Student: What is the target?

Tutor: A VapC family toxin from a Leptospira type II toxin-antitoxin system. The site combines hydrophobic helix surfaces with charged residues and neighboring loops.

Student: Here is the target sequence: MILIDTHIWIWWVSGSEQLKLSEKRELDKLLEPPCIVAVSLWELSLLFQLERISFKIPIFEWLELATNPSLVRILDCTPEIAKELIKLPKAMHRDPADRLILATAKANDLVLMTRDKNLDRLCKMNSLRIQNL

And the starting design, a 94-residue minibinder: SKNEKAKEQLKRRLIFIVIKQKIQPPDDPKEAEKEMEEELKEAMKKIKKKFGISREEVEKMAQEVMEEVFSKKPEIKEEAEEALEKVKKKEKKQ

Predicted starting complex, target first:
Amino acid sequence: MILIDTHIWIWWVSGSEQLKLSEKRELDKLLEPPCIVAVSLWELSLLFQLERISFKIPIFEWLELATNPSLVRILDCTPEIAKELIKLPKAMHRDPADRLILATAKANDLVLMTRDKNLDRLCKMNSLRIQNL
Amino acid sequence: SKNEKAKEQLKRRLIFIVIKQKIQPPDDPKEAEKEMEEELKEAMKKIKKKFGISREEVEKMAQEVMEEVFSKKPEIKEEAEEALEKVKKKEKKQ
Repeated sequence: MILIDTHIWIWWVSGSEQLKLSEKRELDKLLEPPCIVAVSLWELSLLFQLERISFKIPIFEWLELATNPSLVRILDCTPEIAKELIKLPKAMHRDPADRLILATAKANDLVLMTRDKNLDRLCKMNSLRIQNL
Repeated sequence: SKNEKAKEQLKRRLIFIVIKQKIQPPDDPKEAEKEMEEELKEAMKKIKKKFGISREEVEKMAQEVMEEVFSKKPEIKEEAEEALEKVKKKEKKQ
């Protein structure tokens, strides 16, 4: 099962040309929804409030459609995810969203699809699986 | 059962297609109709192969799913049923 980061989720649902064709094909062929972390909803709201993203439809309508259980499975923070957060290296301060995404992938044994170089590097340092397309 | 799982995945796929078109509406309604037909055909083909069910079974499931999804939206229901009939006709000719 695939965990996608916030930007991959937004690009995929919105049909953005920023999504690579290989990523689009992989996600579109899934018969079961890919996962997002609940923190991606917070990130989406922040990006919209900062005017770093816009949509063809009103944002509340977009949110309702983009989080439909037929499109994505939303994963909440659990005690198991918190344990994985504690195990992450202390050596760096990281964006809390990035830490949650990484810990969620680890706790649920998910393959992470991301274009974020920081998440890619953290996955390699922690022996997590990344889908690089 | 495998039939229940197949029906759930077909329903998910139909809802997926509808949602994607609402978020990013095609500029041309004719393109939207063609996209629906193509997506439905591909979903039925994949589900038939994955679950090893007959053409008749997947066509019956598609009709049932359309009724469940669109029962309160008659104008969308008619368009979806027309797309399914076009898929059935193309498969029968092959």

How do they meet?

Tutor: Mostly through the binder's first helix, which runs from target L31 past W12 and L71 to L65. Every structure and outcome here is a model's prediction, with nothing measured experimentally.

Student: The starting design is our template, the best so far. In its second helix, K46 grazes target K29. What does K46D do?

Tutor: It is computed to be favorable and becomes the template. D46 rests against target K29, plausibly helped by replacing like charges with opposite ones.

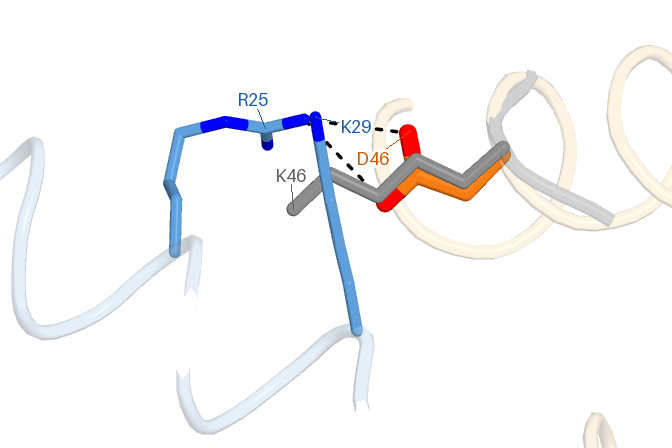
K46D beside target R25 and K29, with the old side chain superimposed in gray, the new in orange and target residues in blue. The close-ups each come from a single predicted structure, whose polar contacts are dashed; a bond that most other predictions lack is treated as absent in the text.

Student: Next is R12K/R13K. R12 hydrogen-bonds to the backbone of target L30 and S70, and R13 to that of D28.

Tutor: The pair underperforms in silico. K13 keeps its bond, but K12 only brushes target L31 and E32. Lysine probably cannot bridge the loops as arginine's branched tip does, though neither substitution is isolated.

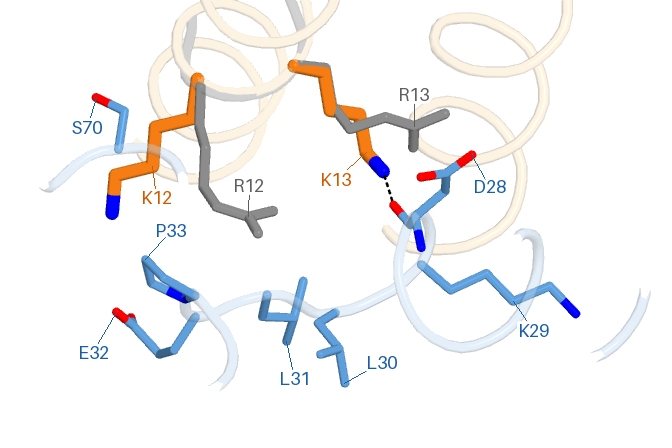
R12K/R13K near target D28, L30 and S70.

Student: And R13N/I23Y/D27Y? R13 holds target D28, I23 nestles among V13, S14, W62, L65 and A66, and loop residue D27 pairs with target K56.

Tutor: It is far inferior by the score. The binder shifts, N13 loses contact, Y23 merely skims target K56, and Y27 touches it without a salt bridge. Any of these losses could contribute.

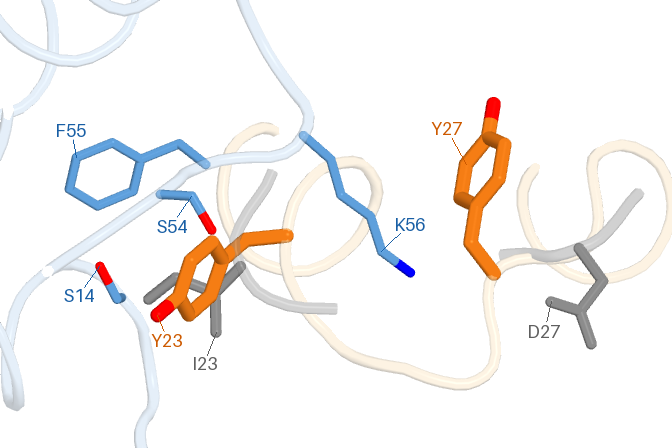
I23Y/D27Y near target F55 and K56, with the old binder superimposed.

Student: What about K22A/I23M/E75K? K22 lies against target L65, I23 fills that hydrophobic pocket, and E75 has no lasting contact.

Tutor: These are expected to hurt. The binder moves, putting A22 on target I57 and M23 on F55, while K75 stays clear. Leaving the pocket is a likely cost.

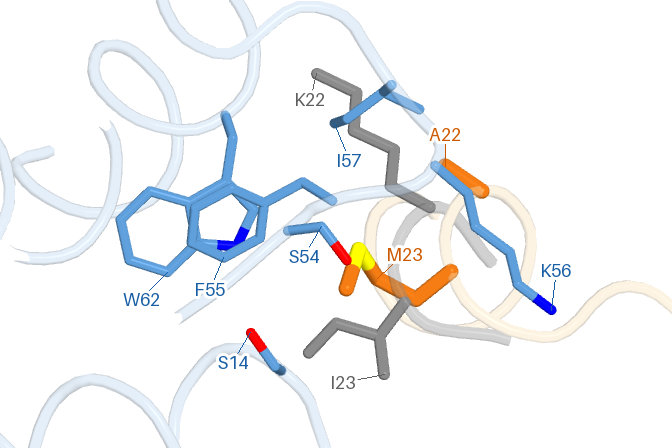
K22A/I23M near target F55, I57 and W62, with the old binder superimposed.

Student: Consider R12M/F16W/P25K. R12 bridges the target loops, F16 touches target W12 and L71, and P25 contacts K56.

Tutor: The prediction is essentially level, so the template stays. M12 trades hydrogen bonds for packing on target L31, E32 and P33, W16 bonds to the S70 backbone, and K25 meets I57. Gains may offset losses.

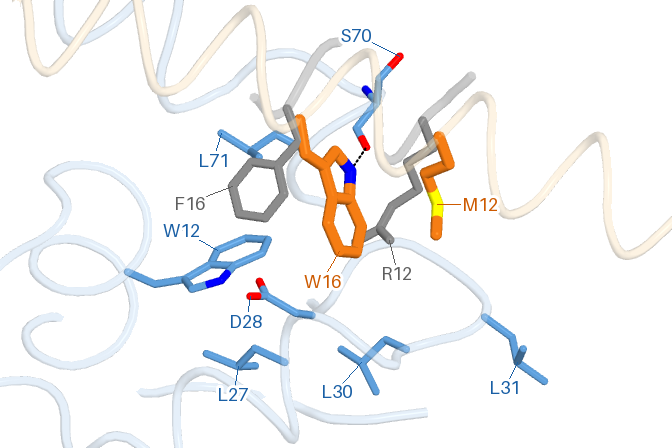
R12M/F16W near target W12, L31, S70 and L71.

Student: How does F16L/K20A/K22G fare? F16 sits on target W12 and L71, K20 near the like-charged K24, and K22 on L65.

Tutor: It is predicted to destabilize the complex. L16 retains both partners, but A20 scarcely reaches the target, and G22 swaps side-chain packing for a backbone bond to target K56. Trimming the lysines may cost packing, and glycine can weaken a helix, but the blame cannot be assigned.

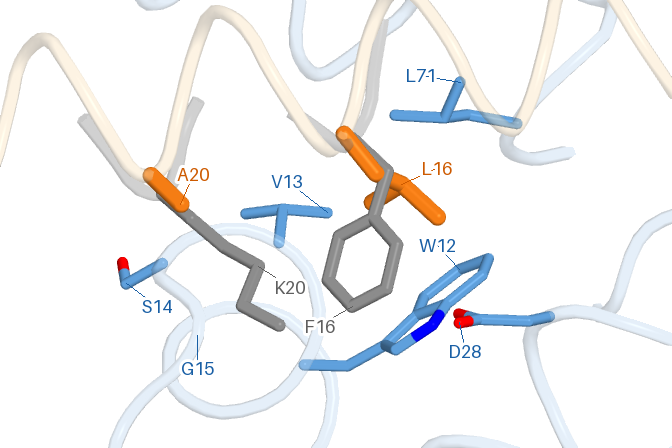
F16L/K20A near target W12, V13 and L71, with the old binder superimposed.

Student: E39 forms a salt bridge with target K24 but also lies near D28. What of E39D?

Tutor: It is computed to be about neutral and is not kept. The shorter D39 has no stable contact, so losing attraction and repulsion together may cancel out.

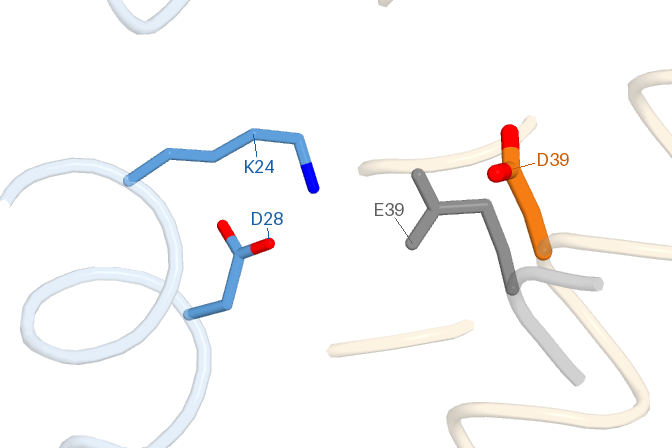
E39D near target K24 and D28.

Student: Then R12M/K20Y/F51W? R12 bonds to the loop backbones, K20 neighbors target K24, and F51 touches L31.

Tutor: This design is inferior by the score. M12 lies along target L30 to P33, Y20 meets S14 and G15, and W51 stays on L31. Binder D27 loses its salt bridge. R12M also appeared in a neutral design, so its companions may matter more.

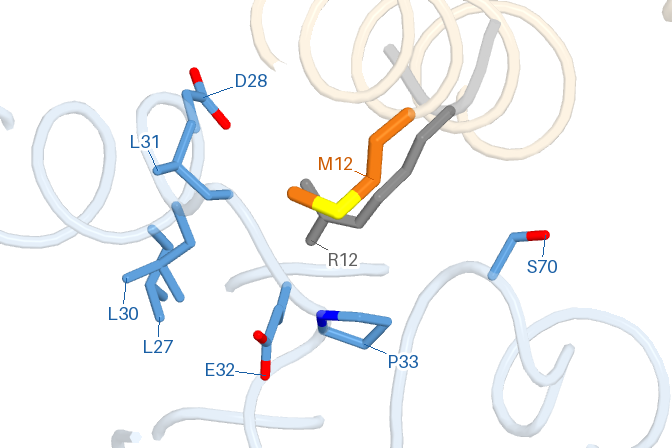
R12M beside target L30, L31, E32 and P33.

Student: What happens with I23Y alone, replacing the isoleucine among target V13, W62, L65 and A66?

Tutor: It is computed to be highly unfavorable. Y23 ends up on target S14 and F55, and the binder shifts. The ring is probably too bulky for the pocket, which could explain much of the earlier result for R13N/I23Y/D27Y.

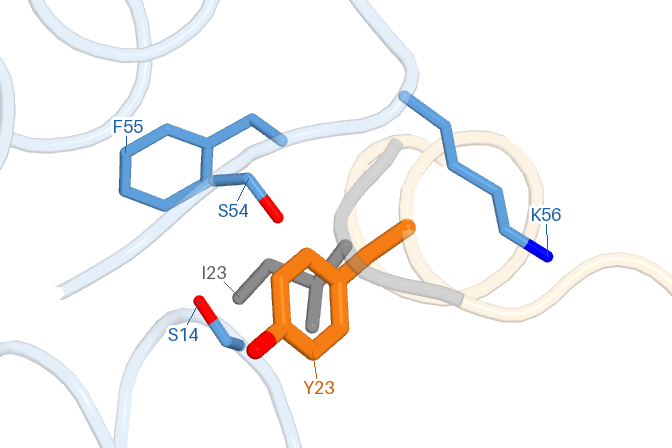
I23Y near target S14 and F55, with the old binder superimposed.

Student: Just after the helix, Q24 leans on target K56. How about Q24F?

Tutor: It underperforms in silico. F24 still touches target K56, but binder D27 no longer pairs with that lysine. A large nonpolar ring may disturb this polar corner.

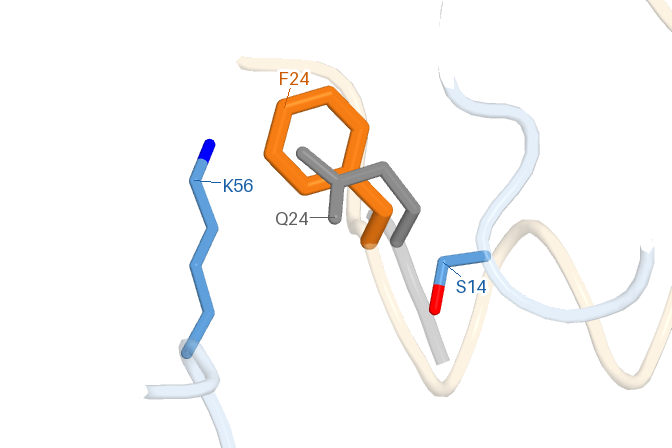
Q24F near target S14 and K56.

Student: I19 contacts target L65, N68 and L71. What does I19R do?

Tutor: It is expected to hurt. R19 gains a hydrogen bond to target S70, but both it and binder K22 leave L65. A long, charged side chain seems ill suited to this largely hydrophobic patch.

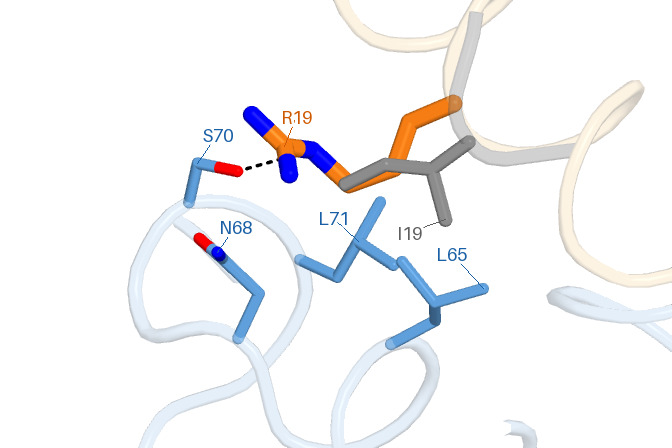
I19R among target L65, N68, S70 and L71.

Student: And Q9I/I15Y? Q9 bonds to the target K29 backbone and touches L31, while I15 grazes S70.

Tutor: The pair is computed to be unfavorable. I9 keeps target L31 but cannot make that bond. Y15 presses on target S70, which loses its bond to binder R12. The added packing apparently fails to compensate.

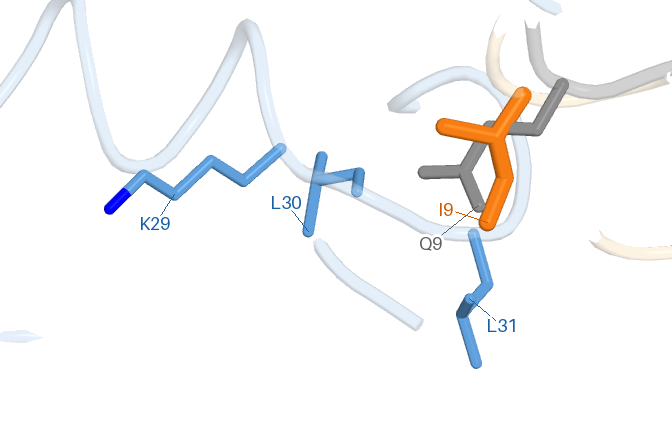
Q9I near target K29, L30 and L31.

Student: Now K5L/Q24N/K73Y. Q24 rests on target K56, and neither binder lysine has a persistent contact.

Tutor: This is predicted to stabilize the complex, and it becomes the template. N24 hydrogen-bonds to target K56 and the S14 backbone, while L5 and Y73 stay off the interface. The short amide is the likeliest contributor, though it is not isolated.

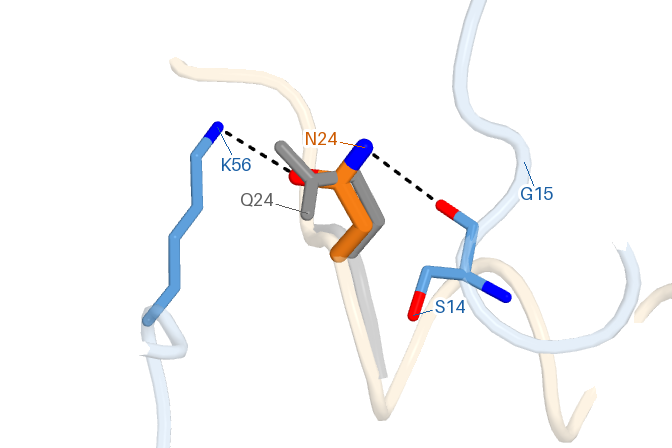
Q24N near target S14, G15 and K56.

Student: What about I19V/K22R/E42P? I19 touches target L65, N68 and L71, K22 touches L65, and E42 pairs with R25.

Tutor: The score hardly moves, so the template stands. V19 keeps both target leucines, R22 adds a salt bridge to target E61, and P42 loses contact. One charge pair may substitute for the other.

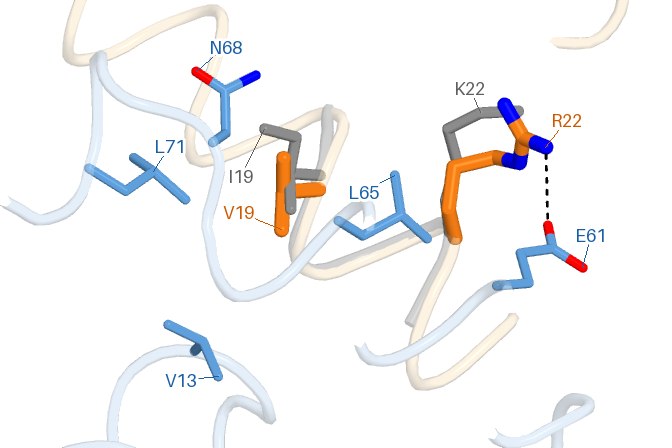
I19V/K22R near target E61, L65 and L71.

Student: And F16L/I19L? Here F16 lies on target W12, V13 and L71, and I19 on L65, N68 and L71.

Tutor: It outperforms in silico and becomes the template. L16 contacts target W12, D28 and L71, while L19 keeps N68 and L71. Binder K20 settles on target W12, and N24 loses its bond to K56. Contacts alone do not clearly explain the gain; leucine's preference for helices may contribute.

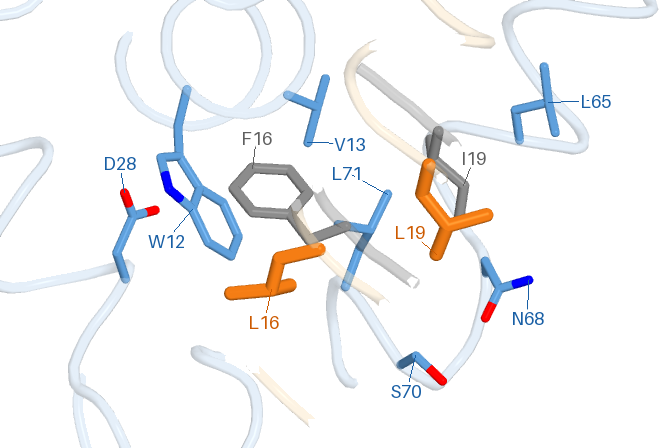
F16L/I19L near target W12, D28, N68 and L71.

Student: How does I15L/I23M/E57Q fare? I15 skims target S70, I23 occupies its pocket, and E57 is off the interface.

Tutor: It is predicted to destabilize the complex severely. L15 stays marginal and Q57 makes no steady contact. M23 keeps target V13 and W62 but trades L65 and A66 for S14 and I57. Methionine probably fits less snugly than compact, branched isoleucine, although its effect is not isolated.

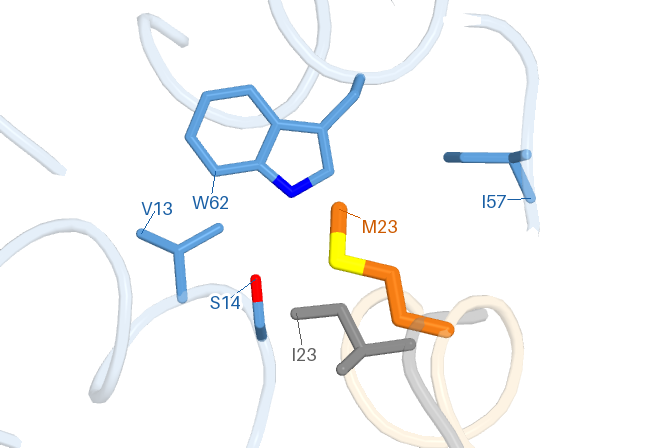
I23M among target V13, S14, I57 and W62, with the old binder superimposed.

Student: Which design is best overall?

Tutor: The one carrying K5L/F16L/I19L/Q24N/K46D/K73Y. It is far superior to the start by the score, with a confidently predicted interface. Its sequence is: SKNELAKEQLKRRLILIVLKQKINPPDDPKEAEKEMEEELKEAMKDIKKKFGISREEVEKMAQEVMEEVFSKYPEIKEEAEEALEKVKKKEKKQ

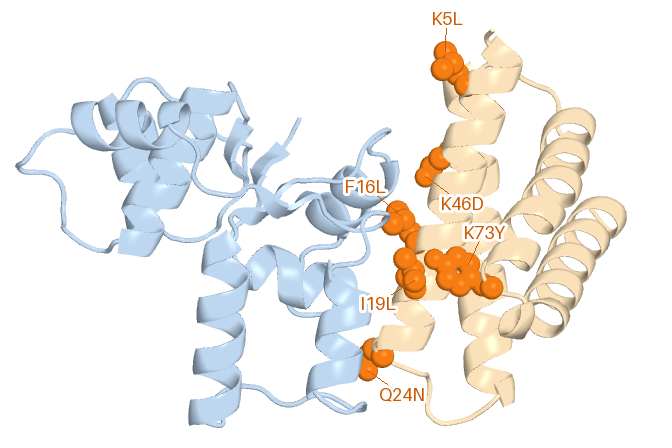
The final complex, with the target pale blue, the binder pale orange and the substituted side chains as orange spheres.

Student: So what does this target want from a binder?

Tutor: The predictions favor a helix with hydrophobic side chains at 16, 19 and 23. Leucines at 16 and 19 work together over target L71. Isoleucine at 23, against target V13, W62, L65 and A66, looks least replaceable, since every design changing it underperforms.

Around that core, they favor Q9, R12 and R13 bonding to target backbone, a small amide at 24 near target S14, and acids at 27 and 46 facing target K56 and K29. They argue against tyrosine or methionine at 23, arginine at 19 and phenylalanine at 24, and, less certainly, against swapping both arginines for lysine or trimming K20 and K22 together.